# Shaping a Minibinder Against the Toxin RelE

RelE is the toxin of a bacterial toxin–antitoxin pair, or addiction module. The site studied here spanned several of its β-strands, the neighbouring loops and a patch of helical residues.

Target sequence: MKYKIEITEDVKTDLSWFKAQERKEILTGIKEQLLHEPMKETRNRKKLRDNSVAPWELRLGKYRIFYQVDNDIVTVVVISVGMKKHNILYIRGKEIKI

Starting minibinder, 90 residues: NKLQKEIEKAAKKIAKIAKKNKKNPGKYKNIEIKLSKGILVVVILKGQFKQKIKAYRVSKKGKKKIDKSITKAVREARLKAFYGKLYRLQ

Backbone model:
């Protein structure tokens, strides 16, 4: 079962903080990892406890992609994109605590 | 038609309460929204990010049966109401 993958205006802004090649790598990884079984926990896909960002996390190397899934309409919505530097999550250059 | 407009209105109401509940989980109660043609939309707030949303057709005797098509329409409209404009990657 193939999921529709949508991004928000906020994610477009998040992505603008990355170099063009990094954006390409992130978008490719999102499509490869979230197209099928986005609600299956793996080494890269983790269900998160309550937090200010999102219910799911995709780990692509240093990149972190926060998303939700609506199974009734077979849709993934990407909510935020950031990166870890020295084990600290940054979104748009700001430290975010989950 | 009129039902689609009612669905969009319901979706905006759902998105509004969902945003409030995200900020203060557990403070807000479940809601029901009656639409035309015997349709009842039931929303259960299940934590910070989860909303169970189902649309039912209600018979003359009060028996509820899930309408999957309208359930999907409400959920799609809610995403747009909640997040604003969405862009398809795939």
């Amino acid at each position: 079962m193939k999921y529709k993958i949508e991004i928000t205006e906020d994610v477009k802004t998040d992505l603008s903080w990355f170099k063009a090649q990094e954006r390409k790598e992130i978008l490719t990884g999102i499509k490869e990892q979230l197209l099928h079984e986005p609600m299956k926990e793996t080494r890269n896909r983790k269900k998160l406890r309550d937090n200010s960002v999102a219910p799911w996390e995709l780990r692509l190397g240093k990149y972190r992609i926060f998303y939700q899934v609506d199974n009734d309409i077979v849709t993934v919505v990407v909510i935020s994109v950031g990166m870890k530097k020295h084990n600290i999550l940054y979104i748009r250059g700001k430290e975010i605590k989950i | 038609n009129k039902l689609q407009k009612e669905i969009e209105k319901a979706a905006k109401k759902i998105a509004k309460i969902a945003k409030k509940n995200k900020k203060n989980p557990g403070k807000y109660k479940n809601i029901e929204i009656k639409l035309s043609k015997g349709i009842l939309v039931v929303v259960i707030l299940k934590g910070q990010f989860k909303q169970k949303i189902k649309a039912y057709r209600v018979s003359k005797k009060g028996k509820k049966k899930i309408d999957k098509s309208i359930t999907k329409a409400v959920r799609e409209a809610r995403l747009k109401a909640f997040y604003g404009k969405l862009y398809r990657l795939q």

All structures were predicted, and every binding outcome was computed from them rather than measured. Each candidate was made from the best design so far, called the baseline, and compared with it. Substitutions were carried forward only where stated.

## 1. Candidate R75K

R75, in the binder's second helix, formed salt bridges with target D70 and D72. Here R75K kept predicted binding steady. Lysine preserved those bridges and also touched target I73, suggesting that either positive side chain suited this acidic patch.

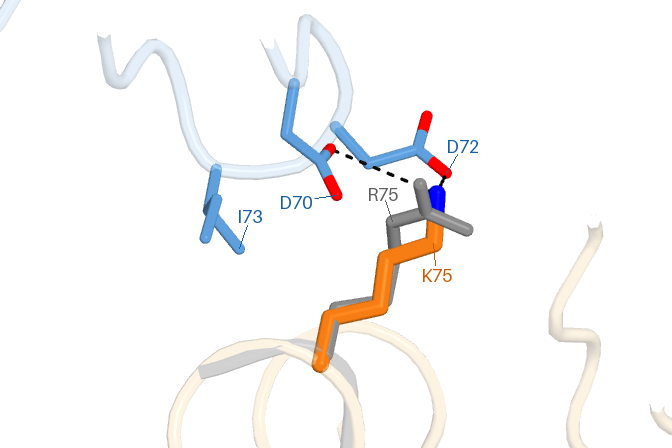
R75K beside target D70, D72 and I73, with the old side chain gray, the new one orange and target residues blue. Dashes in these pictures mark polar contacts in a single prediction; the description keeps to bonds found in a majority of the models.

## 2. Candidate Q48S

Binder loop residue Q48 rested against target D50 and N51 and hydrogen-bonded to the N51 backbone. Predicted binding with Q48S worsened greatly. The variant could not be placed reliably on the target, leaving its contacts unknown. The shorter serine may have fitted this target loop less well than glutamine.

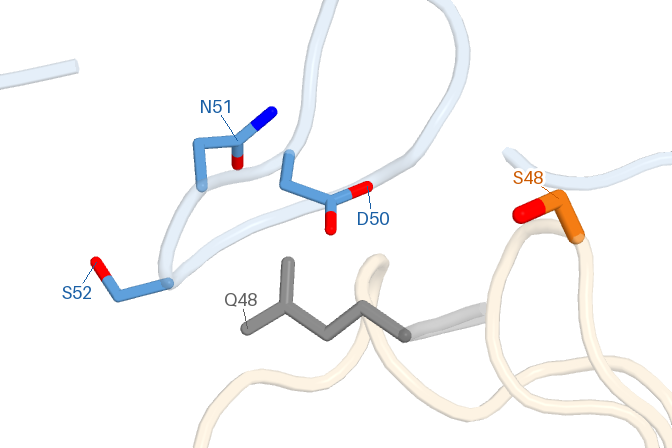
Q48S laid onto the earlier design's pose, near target D50, N51 and S52.

## 3. Candidate F49L and E76Y

F49, in the binder's third strand, lay against target N51, V53, A54 and P55. E76, in its second helix, touched target I73 and formed a salt bridge with target K4. For F49L with E76Y, modelled binding remained about level with the baseline.

Leucine still covered the target loop, exchanging P55 for S52, while tyrosine kept the I73 contact without the bridge. A different hydrophobic residue seemed acceptable at binder position 49, although the substitutions could have offset each other.

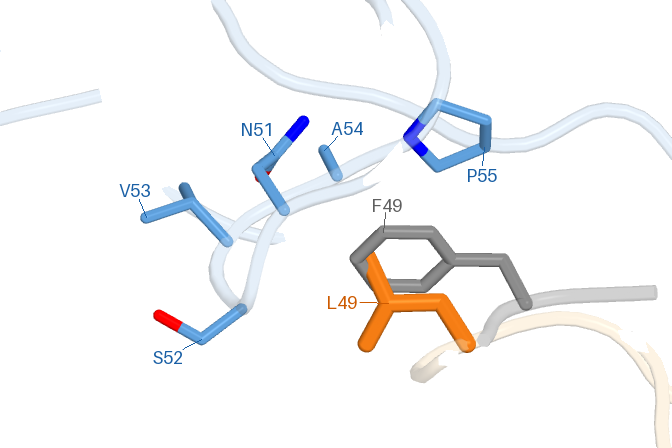
F49L beside target N51, S52, V53, A54 and P55.

## 4. Candidate E8L

E8, in the binder's first helix, had no consistent contact with the target. Predicted affinity for the E8L variant went up, and it became the baseline.

Leucine made no lasting contact either. Elsewhere, binder P25 met target D50 and N51, and binder K46 formed a salt bridge with D50, while binder Q48 and F49 lost some contacts with that loop. Leucine favors helices and may have altered the binder's own packing, so the benefit was probably indirect.

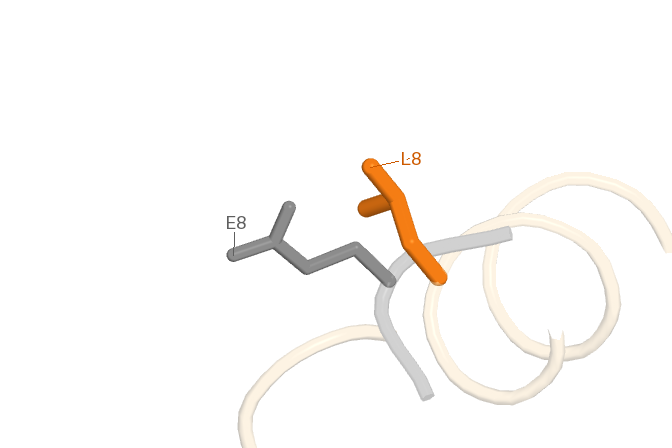
E8L, with no target residue close enough to be drawn.

## 5. Candidate L86Y and R88Y

Binder loop residue L86 sat against target E6 and T8. R88, in the binder's last strand, touched target K4 and held target E6 through a salt bridge and a backbone hydrogen bond. Relative to the baseline, L86Y with R88Y made the predicted interaction far weaker.

No dependable bound arrangement emerged. The bulky rings may have disturbed the pairing of binder and target strands, but neither substitution could be blamed alone.

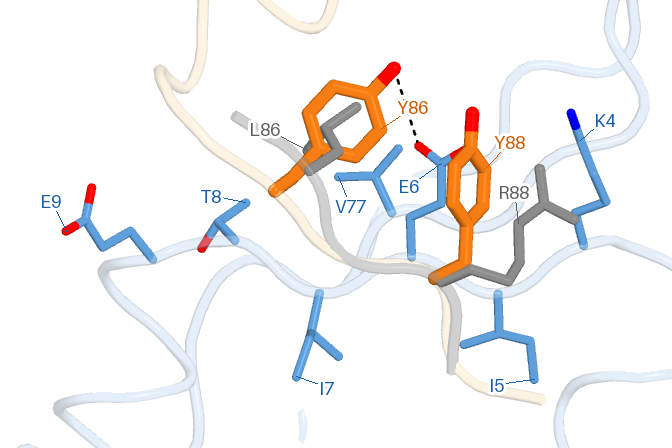
L86Y and R88Y near target K4, E6, T8 and V77.

## 6. Candidate G38N and E76R

Binder loop residue G38 made no regular target contact, and binder E76 now touched only target I73. Here G38N with E76R raised predicted binding, and both joined E8L in the baseline.

Arginine kept the I73 contact and formed a salt bridge with target E6, which glutamate would tend to repel. Binder N38 found no steady partner, while binder K22 and Q48 gained hydrogen bonds to the target backbone at S52 and N51, respectively. The new charge pair was a plausible reason, but so was an effect of asparagine on the binder's loop.

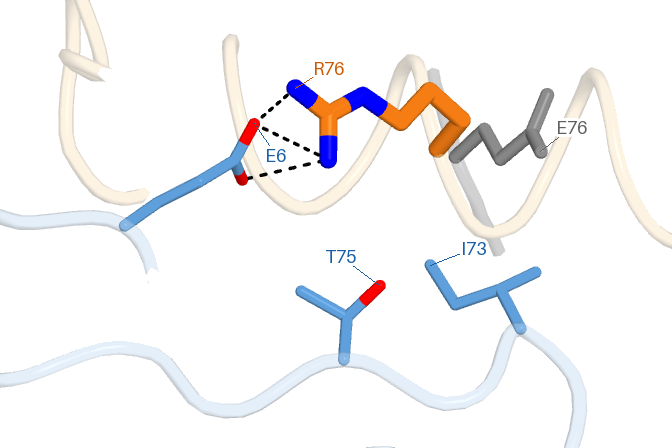
E76R beside target E6, I73 and T75.

## 7. Candidate F49Y and R76D

Binder F49 covered target N51, V53, A54 and P55, while binder R76 paired with target E6 and touched I73. Computed binding with F49Y and R76D held.

Tyrosine hydrogen-bonded to the target backbone at N51 and A54. Aspartate only grazed I73 and lacked the E6 bridge, and binder R75 lost its bridges too, although binder K52 gained one to target D72. Either the gains balanced the losses, or the charge at position 76 mattered less than the previous candidate had suggested.

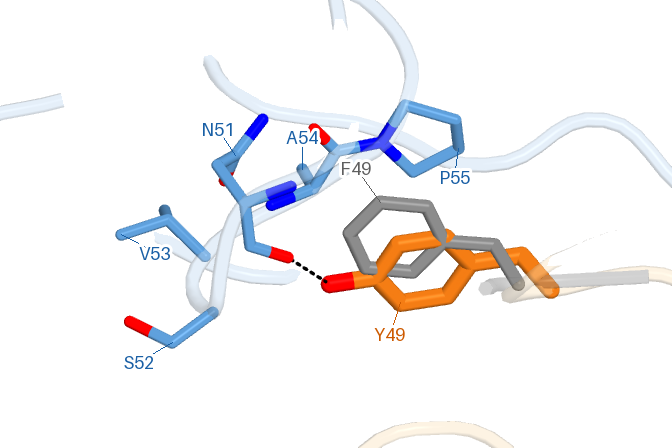
F49Y beside target N51, S52, V53, A54 and P55.

## 8. Candidate A73Q

A73 lay in the binder's second helix without a stable target contact. For A73Q, predicted binding persisted essentially unchanged from the baseline. Glutamine also found no partner, which probably explained why the larger polar side chain was tolerated. Contacts around target D50 and N51 rearranged without evident benefit.

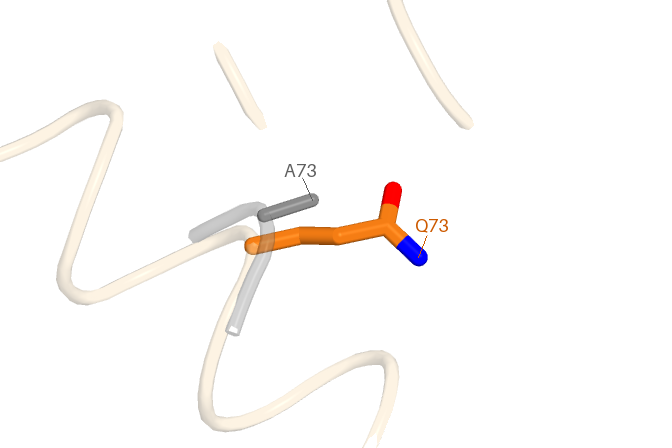
A73Q, with no target residue near enough to be shown.

## 9. Candidate L86N and R88N

Binder L86 contacted target E6 and T8, while binder R88 now leaned only on target K4. Predicted affinity for the variant with L86N and R88N went down sharply.

N86 hydrogen-bonded to E6 but left T8, and N88 still touched K4. Among other losses, binder Q90 gave up its backbone hydrogen bond with target I5. Asparagine is short, polar and a poor strand former, so it may have loosened the strand pairing. Again, the two positions' effects could not be separated.

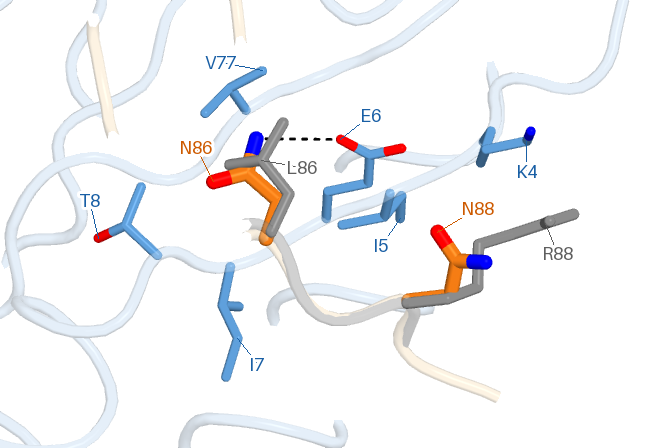
L86N and R88N near target K4, I5, E6 and T8.

## 10. Candidate Q48S

In the current baseline, binder Q48 touched target D50 and hydrogen-bonded to the backbone of target N51. Relative to this baseline, Q48S made the modelled interaction weaker.

Serine retained the N51 bond and added a backbone hydrogen bond to D50, but no longer packed against it. Binder F49 also shifted from target N51 to S52. Serine had now fared worse in two backgrounds, suggesting that hydrogen bonding alone could not replace the longer glutamine.

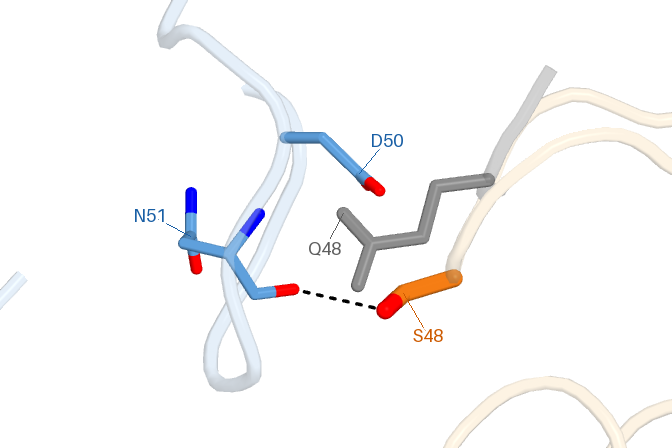
Q48S beside target D50 and N51.

## 11. Candidate K85R

Binder loop residue K85 only brushed target I7, T8 and E9. Here K85R left predicted binding about the same. Arginine was equally peripheral, as might be expected of a swap between long, positive side chains. Binder R75 lost its salt bridges without apparent cost, hinting that they were dispensable.

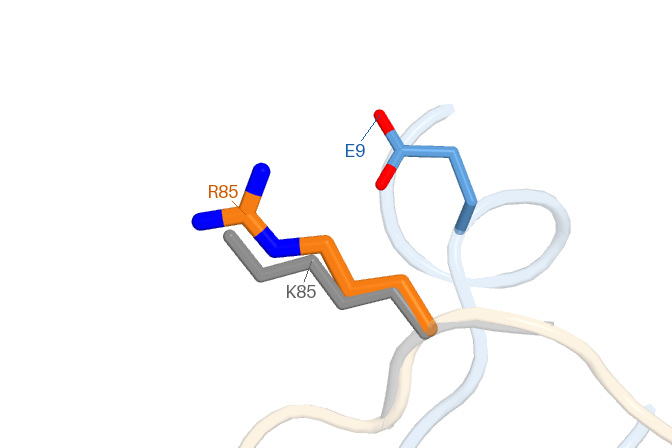
K85R near target E9.

## 12. Candidate F49Y

Binder F49, which rested on target N51, V53, A54 and P55, was next changed alone. Expected binding with F49Y held level.

Tyrosine stayed against A54 and P55, hydrogen-bonded to the backbone of N51, V53 and A54, and made a backbone hydrogen bond to target Q68. These bonds may only have repaid the cost of taking polar groups out of water. The result also implied that R76D had done little harm in candidate 7.

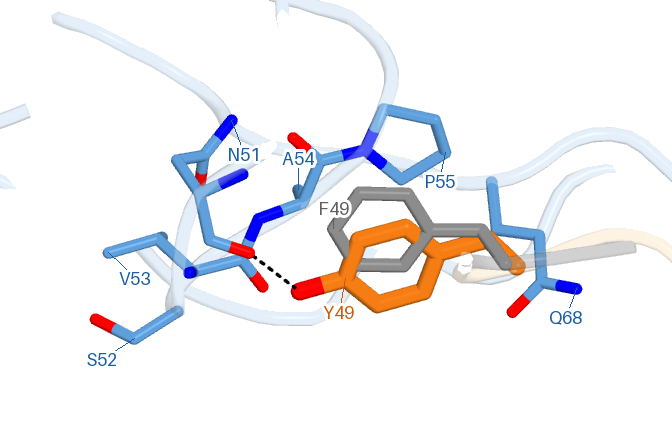
F49Y among target N51, V53, A54, P55 and Q68.

## 13. Candidate L86M

Binder L86 lay against target E6 and T8. For L86M, computed binding stayed close to the baseline. Methionine preserved these contacts and reached target V77, while the salt bridge to E6 passed from binder R76 to R88. A flexible, nonpolar side chain appeared to do leucine's job adequately.

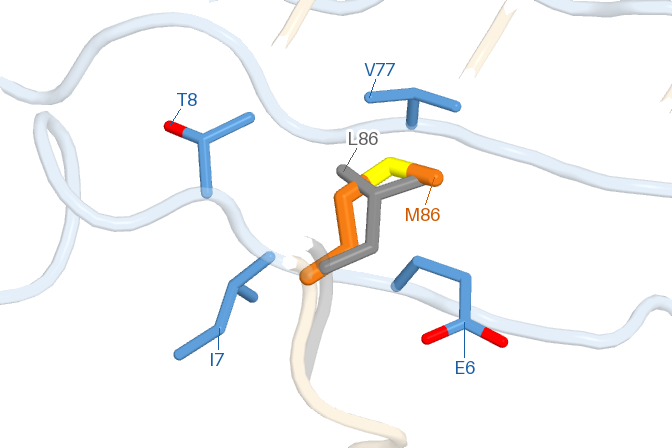
L86M beside target E6, I7, T8 and V77.

## 14. Candidate I53A and R75S

I53, in the binder's third strand, had no persistent target contact, whereas binder R75 formed salt bridges with target D70 and D72. Predicted affinity for the variant with I53A and R75S stayed about the same.

Alanine skimmed D72, and serine hydrogen-bonded to D70 and touched target I73. Binder K54 gained a salt bridge with D72, which may have compensated for the missing arginine.

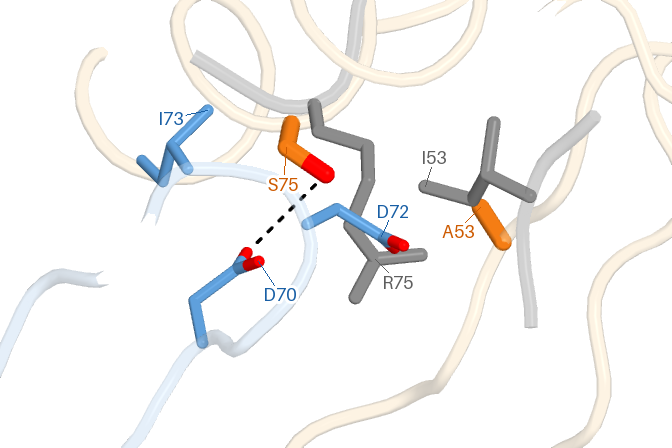
I53A and R75S near target D70, D72 and I73.

## 15. Candidate R78E

R78, in the binder's second helix, formed a salt bridge with target D70. Relative to the baseline, R78E made the predicted interaction weaker. Glutamate kept no steady target contact. Reversing the charge probably turned attraction into repulsion, and a new bridge from binder K54 to target D72 apparently did not make up for it.

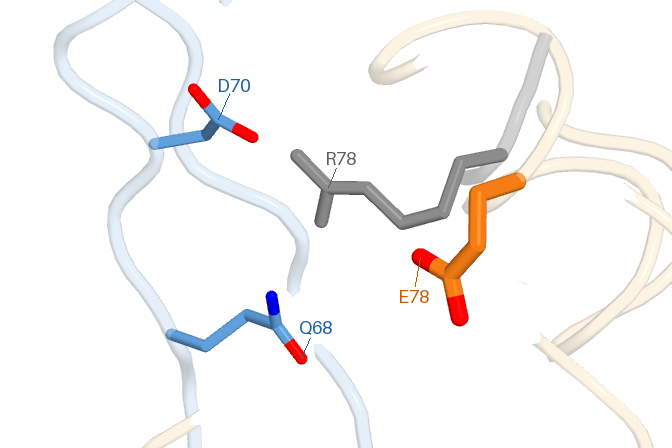
R78E near target Q68 and D70.

## 16. Candidate K50P

K50 followed F49 in the binder's third strand and had no regular contact with the target. Here K50P raised predicted binding and was carried forward.

Proline did not engage the target either. Binder P25 settled against target D50 and N51, binder Q48 lost its contacts with them, and binder K22 traded its hydrogen bond to target S52 for packing. These exchanges did not clearly explain the gain. Proline restricts the backbone and may have steadied the neighbouring binding segment.

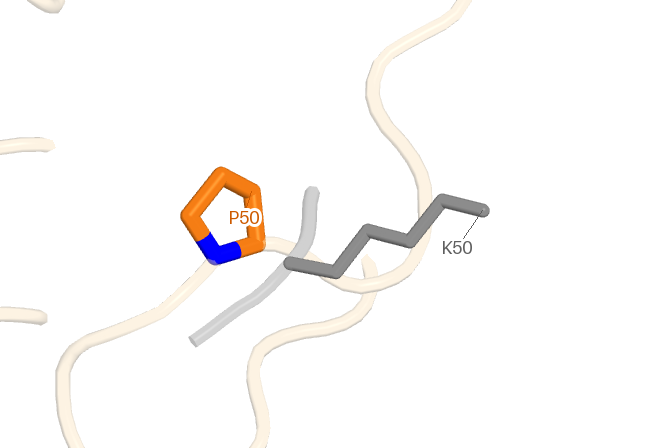
K50P, with no target residue close enough to be drawn.

## The resulting design

Candidate 16 was the best overall. It carried E8L, G38N, K50P and E76R, had a confidently modelled interface, and was predicted to bind far better than the starting design.

Final sequence: NKLQKEILKAAKKIAKIAKKNKKNPGKYKNIEIKLSKNILVVVILKGQFPQKIKAYRVSKKGKKKIDKSITKAVRRARLKAFYGKLYRLQ

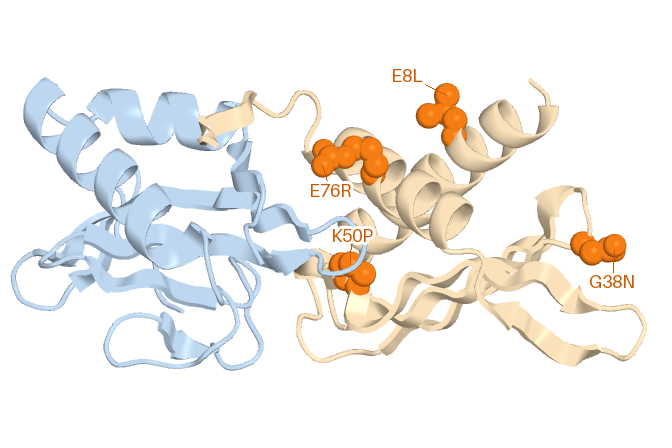
The whole final complex, with the target pale blue, the binder pale orange and the side chains changed by E8L, G38N, K50P and E76R as orange spheres.

## What the predictions favored

The favored designs paired their last strand with the target, through backbone hydrogen bonds from binder Y87 to target I7 and from binder L89 and Q90 to target I5. Hydrophobic L89 lay among target I5, I7, L27, I30 and K31. From the binder's second helix, L79 and Y83 covered target V77, with the tyrosine also touching target I79 and hydrogen-bonding to Q68. These binder residues were never varied, so their importance was inferred from contacts alone.

At the target loop from D50 to P55, the predictions favored glutamine over serine at binder position 48 and accepted phenylalanine, tyrosine and perhaps leucine at 49. Near acidic target D70 and D72, they favored arginine over glutamate at binder position 78, while 75 was more permissive. Leucine or methionine suited binder position 86, alongside arginine at 88. Arginine at 76 was part of a gain only together with G38N, and its charge did not appear essential.

The changes to avoid were Q48S, R78E, and replacing binder positions 86 and 88 together with tyrosines or asparagines. Added hydrogen bonds did not guarantee better predicted binding, whereas leucine at binder position 8 and proline at 50 each improved it without steady target contact, probably by shaping the binder behind its interface.